The starting design is a helical minibinder of 78 residues, set against an L,D-transpeptidase from the Terrabacteria group. The structures and every effect on binding described here are computed predictions, not laboratory measurements.

Target sequence: MDVNLSTQTLTAYEGSVPINTFIISSGKRSTPTITGSFHIYIKARTARMRGPDYDTPDVPYVMYFSGDYGIHGAYWHNSFGTPVSHGCVNMRVGDAAWLFDFASFGMLVKVHY

Starting binder: QNMRPREVFEMFLRTAALVFGFSERDREELRRALRRVFERNGVDLDGDEVDDDEKARLFEDMQEELERVLERKRRRAQ

Co-folded model of the target and the binder:
């Protein structure tokens, strides 16, 4: 899958063929989303996400790709298309549900501007 | 984008333990299982960076071991 931080979009691929494109919300300027090539290595239907100034329960459809960075649903805001997160890739819950079912362990995640 | 084998190992273990609420016992069970995965795949923990294909194979095998640990954890809670 491809995460474009400039356009705030995630594109899912089957081979070289784009299947779906979603509007996302990545990390804000002070806590940017990490760029590079990564792999989905842990998936959780729900997870608690904590940091120095946030504690969010029951985050849905979490797909970890690098350390604490993940792609997941975000029920607490509607600012998709604007970088507002603490670094993760936020999706509409329904979009995250689809991606969670689609994404295999080891799936490539490219993050770029 | 390339990680050293020990970095891959510790990232998986730390994240799994955090996400699934591992006790010290669960953590040690997964640690032992992950060592077997790296041995089985011929990957030295202190070796050179792993490429994308090696990471994909490791993560698939590591996930299988995680599922077994989670099953044992669940059975202990019954």
């Amino acid at each position: 899958m491809d995460v474009n931080l400039s356009t705030q979009t995630l594109t899912a691929y089957e081979g070289s063929v784009p299947i779906n494109t979603f509007i996302i919300s990545s990390g804000k300027r002070s806590t940017p989303t990490i760029t590079g090539s990564f792999h989905i290595y842990i998936k959780a239907r729900t997870a608690r996400m904590r940091g120095p100034d946030y504690d969010t329960p029951d985050v849905p459809y979490v797909m970890y790709f690098s350390g604490d960075y993940g792609i997941h649903g975000a029920y607490w805001h509607n600012s998709f298309g604007t970088p507002v997160s603490h670094g993760c890739v936020n999706m509409r819950v329904g979009d995250a549900a689809w991606l969670f079912d689609f994404a295999s362990f080891g799936m490539l995640v490219k993050v770029h501007y | 984008q390339n990680m050293r084998p020990r970095e891959v190992f510790e990232m998986f273990l730390r994240t799994a333990a955090l996400v699934f609420g591992f006790s010290e016992r669960d953590r040690e069970e997964l640690r032992r299982a992950l060592r077997r995965v790296f041995e089985r795949n011929g990957v030295d923990l202190d070796g050179d960076e792993v490429d994308d294909d090696e990471k994909a194979r490791l993560f698939e095998d590591m996930q299988e071991e995680l599922e077994r640990v989670l099953e044992r954890k669940r059975r202990r809670a019954q």

The binder's first and third helices lie across the target's strands and neighbouring loops. From the first, M11, F12, T15 and V19 cover a patch formed by target Y41, I42, Y64, S66 and G67, and T15 hydrogen-bonds to Y41. From the third, D52, K55 and F59 gather around target H39, while Q63 rests against target F105. Each step changes the baseline, meaning the best binder so far.

Does F12L+V19I reduce the binder's hold on the target?

Result: Yes, the predicted hold is reduced. F12 lies against target Y41 and I42, and V19 against target Y64, but the variant cannot be placed with confidence. Losing an aromatic ring or adding bulk at 19 could each spoil the fit.

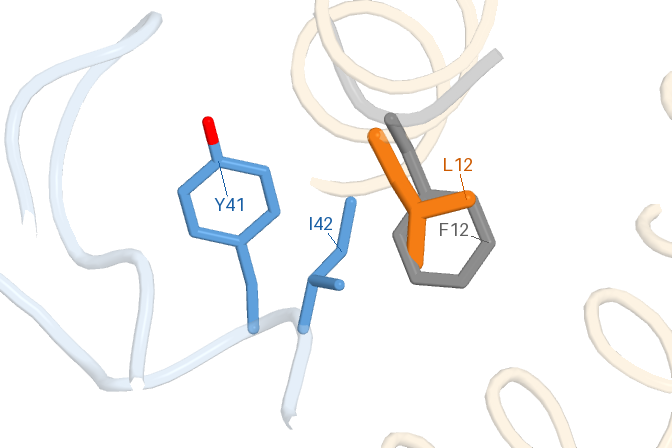
F12L beside target Y41 and I42, with the old side chain gray, the new one orange and target residues blue. Throughout, dashed lines are the polar contacts of just the one model drawn; the text follows the consensus of the predictions, so the two can differ.

Would an F59V+E67K variant lose grip?

Result: Yes, its modelled grip loosens, leaving no reliable pose. In the third helix, F59 spans target H39 and Y41, while E67 only grazes target F105. Valine is probably too short to replace the ring, though the charge reversal may contribute.

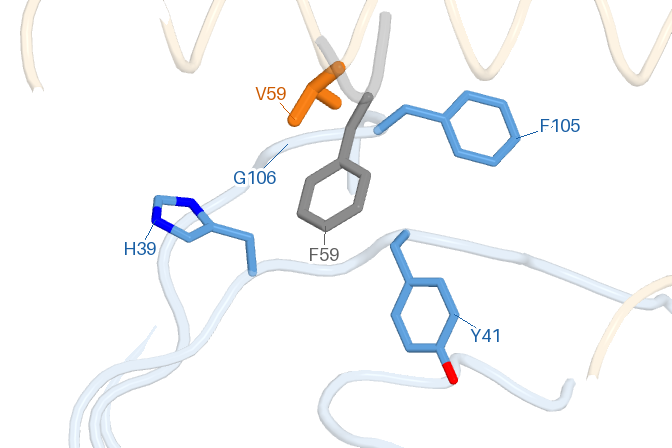
F59V, laid onto the earlier pose, with target H39, Y41, F105 and G106.

What happens to affinity with Q63L?

Result: Predicted affinity falls, and the pose becomes uncertain. Leucine might seem a natural neighbour for target F105, but the polar amide it replaces may matter here.

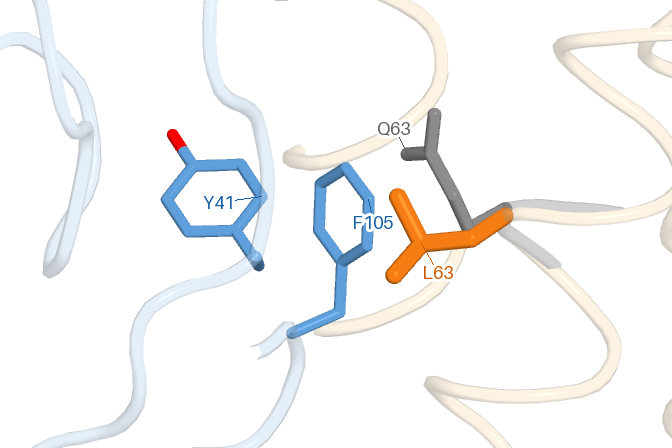
Q63L, laid onto the earlier pose, with target Y41 and F105.

Does A16L weaken the hold?

Result: Yes, the computed hold weakens, with no dependable placement. A16, in the first helix, just brushes target I42, and there may be no room for more than its methyl group.

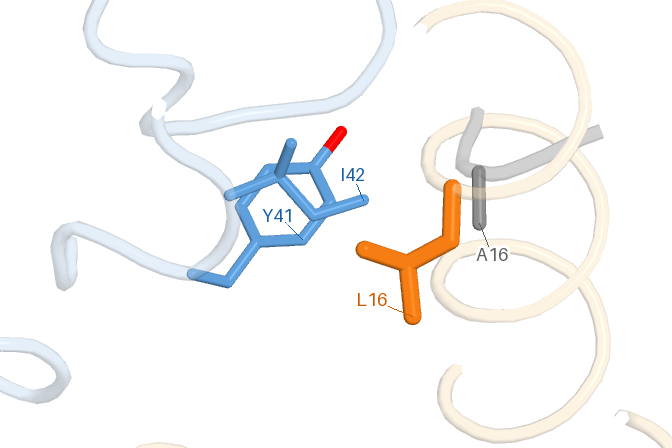
A16L, laid onto the earlier pose, with target Y41 and I42.

If G21E+K55M were made, would the binder lose grip?

Result: No, its predicted grip tightens, and this pair enters the baseline. Loop position 21 makes no lasting target contact before or after. M55 lies against target H39 as lysine did, and binder F59 now reaches target G106. An uncharged chain may suit the histidine better, but the two changes cannot be credited separately.

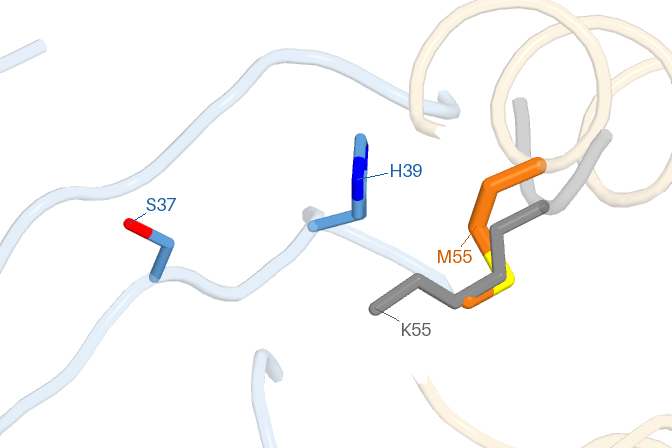
K55M with target S37 and H39.

How does affinity respond to A16L on this baseline?

Result: Predicted affinity falls sharply. Alanine's light touch on target I42 again gives way to an uncertain pose, so the changes at 21 and 55 do not appear to make room for leucine.

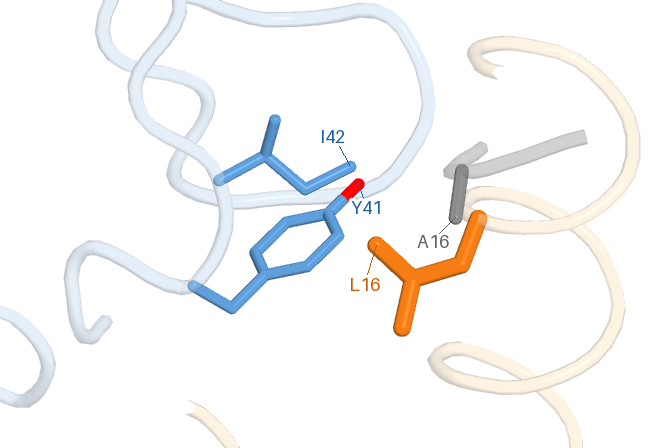
A16L with target Y41 and I42.

Does R14E reduce the hold?

Result: Yes, the modelled hold is greatly reduced. R14, in the first helix, skims target D68, and glutamate, which shares that residue's negative charge, loses touch. Binder L18 now meets D68, and binder E21 forms a salt bridge with target R50. However, M11 leaves target S66 and G67, and T15 leaves target Y64, suggesting that the helix shifts.

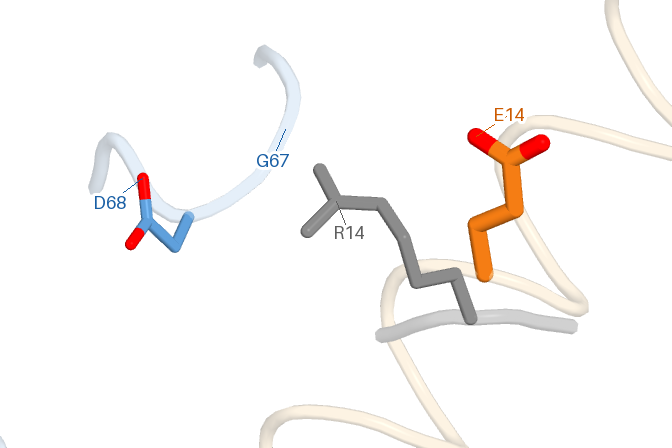
R14E with target G67 and D68.

Would an M55H variant lose grip?

Result: Yes, its predicted grip loosens greatly, and no trustworthy pose emerges. Lysine and methionine both fit against target H39, perhaps because a long, flexible chain can adapt where a short, rigid ring cannot.

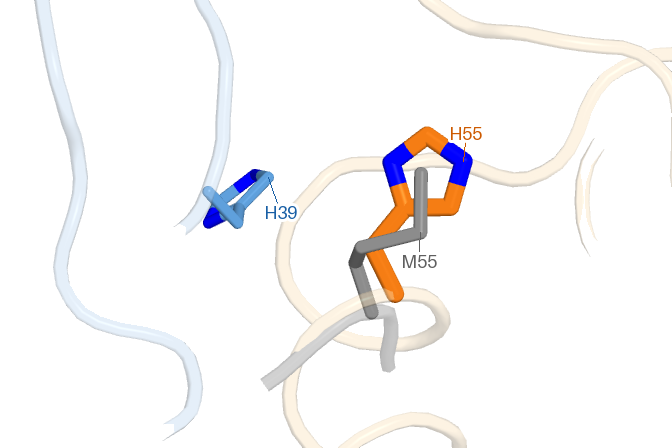
M55H with target H39.

What happens to affinity when T15Y is introduced?

Result: Computed affinity drops steeply, and the binder's position is left in doubt. T15 nestles among target Y41, I42 and Y64 and hydrogen-bonds to Y41. Tyrosine also carries a hydroxyl, but on a ring that is probably too large for this space.

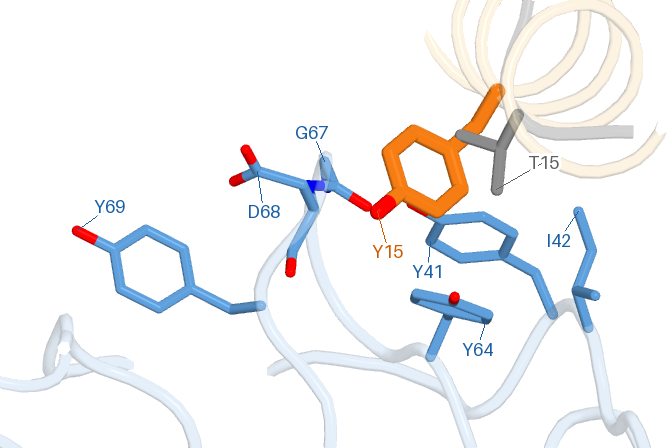
T15Y with target Y41, I42, Y64, G67, D68 and Y69.

Does A16K lessen the hold?

Result: Yes, the predicted hold is much weaker, without a convincing pose. Lysine brings length and charge next to the target's hydrophobic I42. Since uncharged leucine also fares poorly, size is the likelier common cause.

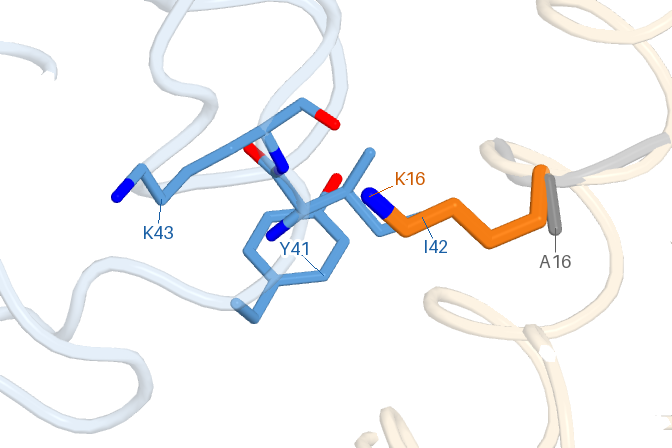
A16K, laid onto the earlier pose, with target Y41, I42 and K43.

With R14S, would the binder lose grip?

Result: Yes, its modelled grip loosens. Serine makes no steady target contact. Binder E21 pairs with target R50, Q63 hydrogen-bonds to the backbone of target K43, and L66 meets target I42, yet M11 and T15 lose the same contacts as with R14E. A neutral replacement also costs, so arginine itself probably helps seat the helix near target D68.

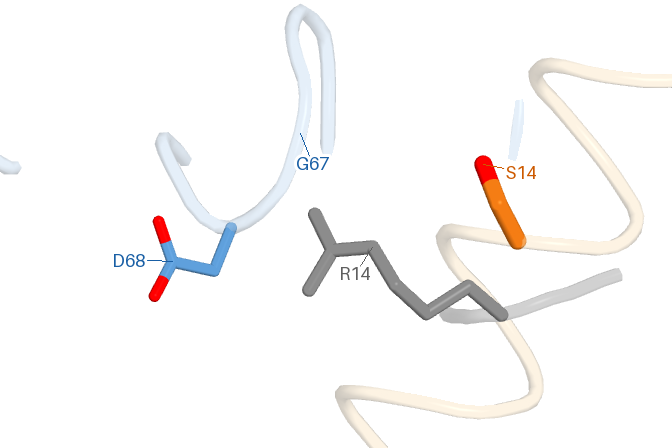
R14S with target G67 and D68.

What does L18K do to affinity?

Result: Predicted affinity rises greatly, and K18 joins the baseline. Leucine, in the first helix, only grazes target R50, whereas lysine forms a salt bridge with target D68. That charge pairing plausibly anchors the edge of the hydrophobic patch.

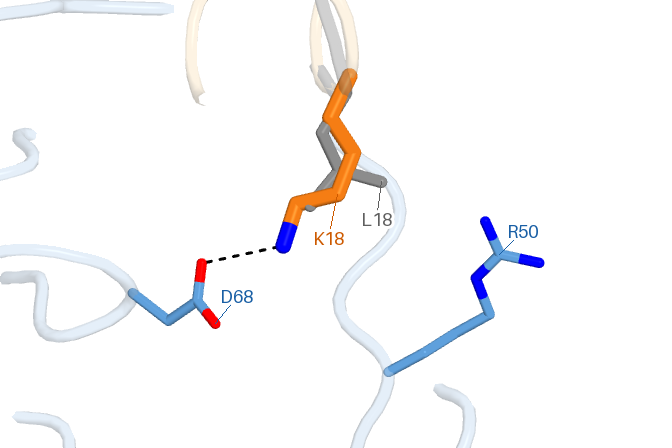
L18K with target R50 and D68.

Does E60R+L66V reduce the hold?

Result: No, the computed hold is about the same, and the baseline stays. In the third helix, R60 leans more fully on target F105 than glutamate did, while V66 gives up leucine's faint contact with target I42. The effects may cancel, or both may be small.

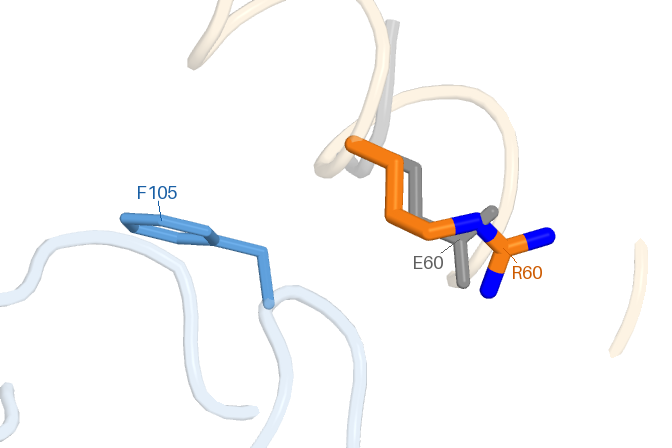
E60R with target F105.

Would a Q1I variant lose grip?

Result: Yes, its predicted grip loosens greatly. The binder's first residue just brushes target S37, and isoleucine just brushes target T35 and S37. These marginal contacts do not explain so large a loss.

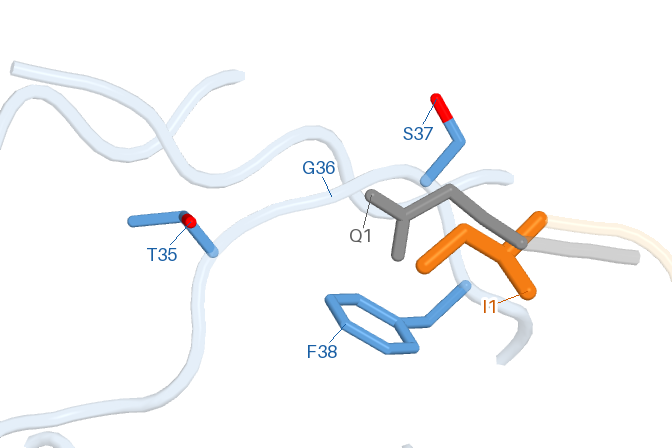
Q1I with target T35, G36, S37 and F38.

What happens to affinity with F20N?

Result: Modelled affinity falls. F20, in the first helix, covers target I42 and A44, while the smaller, polar asparagine keeps neither contact. A new backbone hydrogen bond between binder Q1 and target S37 apparently cannot make up for the lost hydrophobic cover.

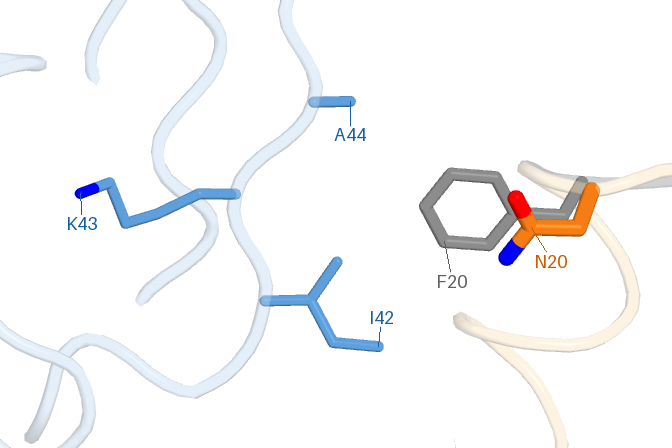
F20N with target I42, K43 and A44.

Does Q63N weaken the hold?

Result: No, the predicted hold becomes firmer, and N63 is carried forward. Asparagine keeps the contact with target F105 and adds a hydrogen bond to the backbone of target Y41. The shorter side chain seems to put its amide at the right distance, offering a bond that leucine's side chain cannot.

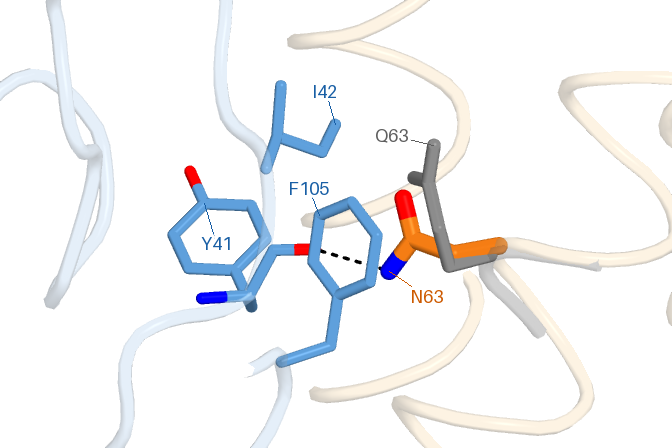
Q63N with target Y41, I42 and F105.

If A16E were made, would the binder lose grip?

Result: Yes, its computed grip loosens greatly, and the pose is unresolved. Hydrophobic, positive and negative replacements all fare worse than alanine beside target I42, which points to a lack of space.

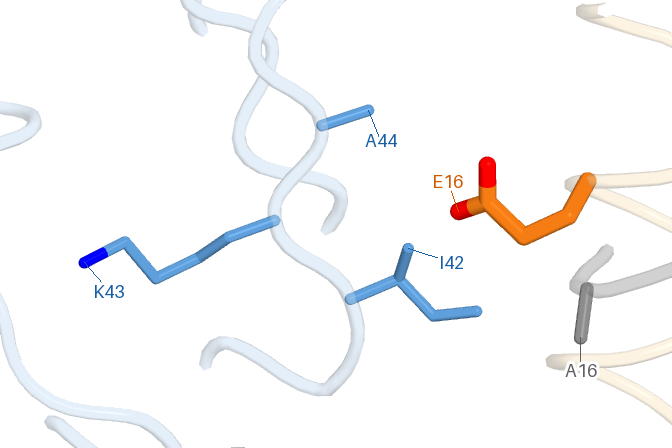
A16E with target I42, K43 and A44.

What happens to affinity when D52E is introduced?

Result: Predicted affinity falls sharply. Glutamate still touches target H39 but lacks aspartate's hydrogen bond to it. Binder F59 loses H39 and gains target F105, A56 leaves target G106, and E21 pairs with target R50. The charge is unchanged, so the extra methylene probably spoils the bond's geometry and displaces the third helix.

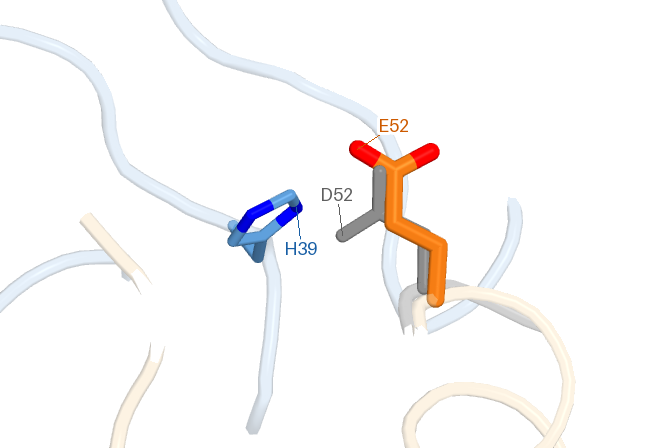
D52E with target H39, the old binder laid onto the new pose.

The best design overall carries L18K+G21E+K55M+Q63N. It is predicted to bind far better than the start, and its interface is modelled with confidence.

Final binder: QNMRPREVFEMFLRTAAKVFEFSERDREELRRALRRVFERNGVDLDGDEVDDDEMARLFEDMNEELERVLERKRRRAQ

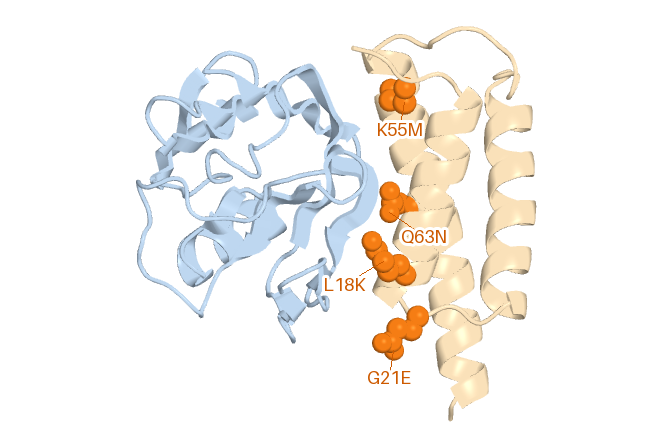
The final complex, with the target pale blue, the binder pale orange and side chains that differ from the start as orange spheres.

So what does this target want? The predictions favor hydrophobic cover over its Y41, I42, A44 and Y64, supplied by binder M11, F12, V19 and F20, with a small hydrogen-bonding threonine at 15 and alanine at 16. Near target D68, they favor positive charge: lysine at 18 for the salt bridge, and arginine at 14.

Around target H39, they favor a short aspartate at binder position 52, a flexible chain such as methionine at 55, and phenylalanine at 59, which also reaches target Y41 and G106. Binder A56 and E60 rest against target G106 and F105, and asparagine at 63 bonds to the target's Y41 backbone. The evidence for F12, V19 and F59, and for M55 over lysine, comes from paired changes and is less certain.

The predictions argue against bulk at binder positions 15 and 16, removing the positive charge at 14, giving up the ring at 20, lengthening the acid at 52, histidine at 55, leucine at 63 and, for unclear reasons, isoleucine at 1. New contacts at the margins seem to be worth little when the central ones are lost.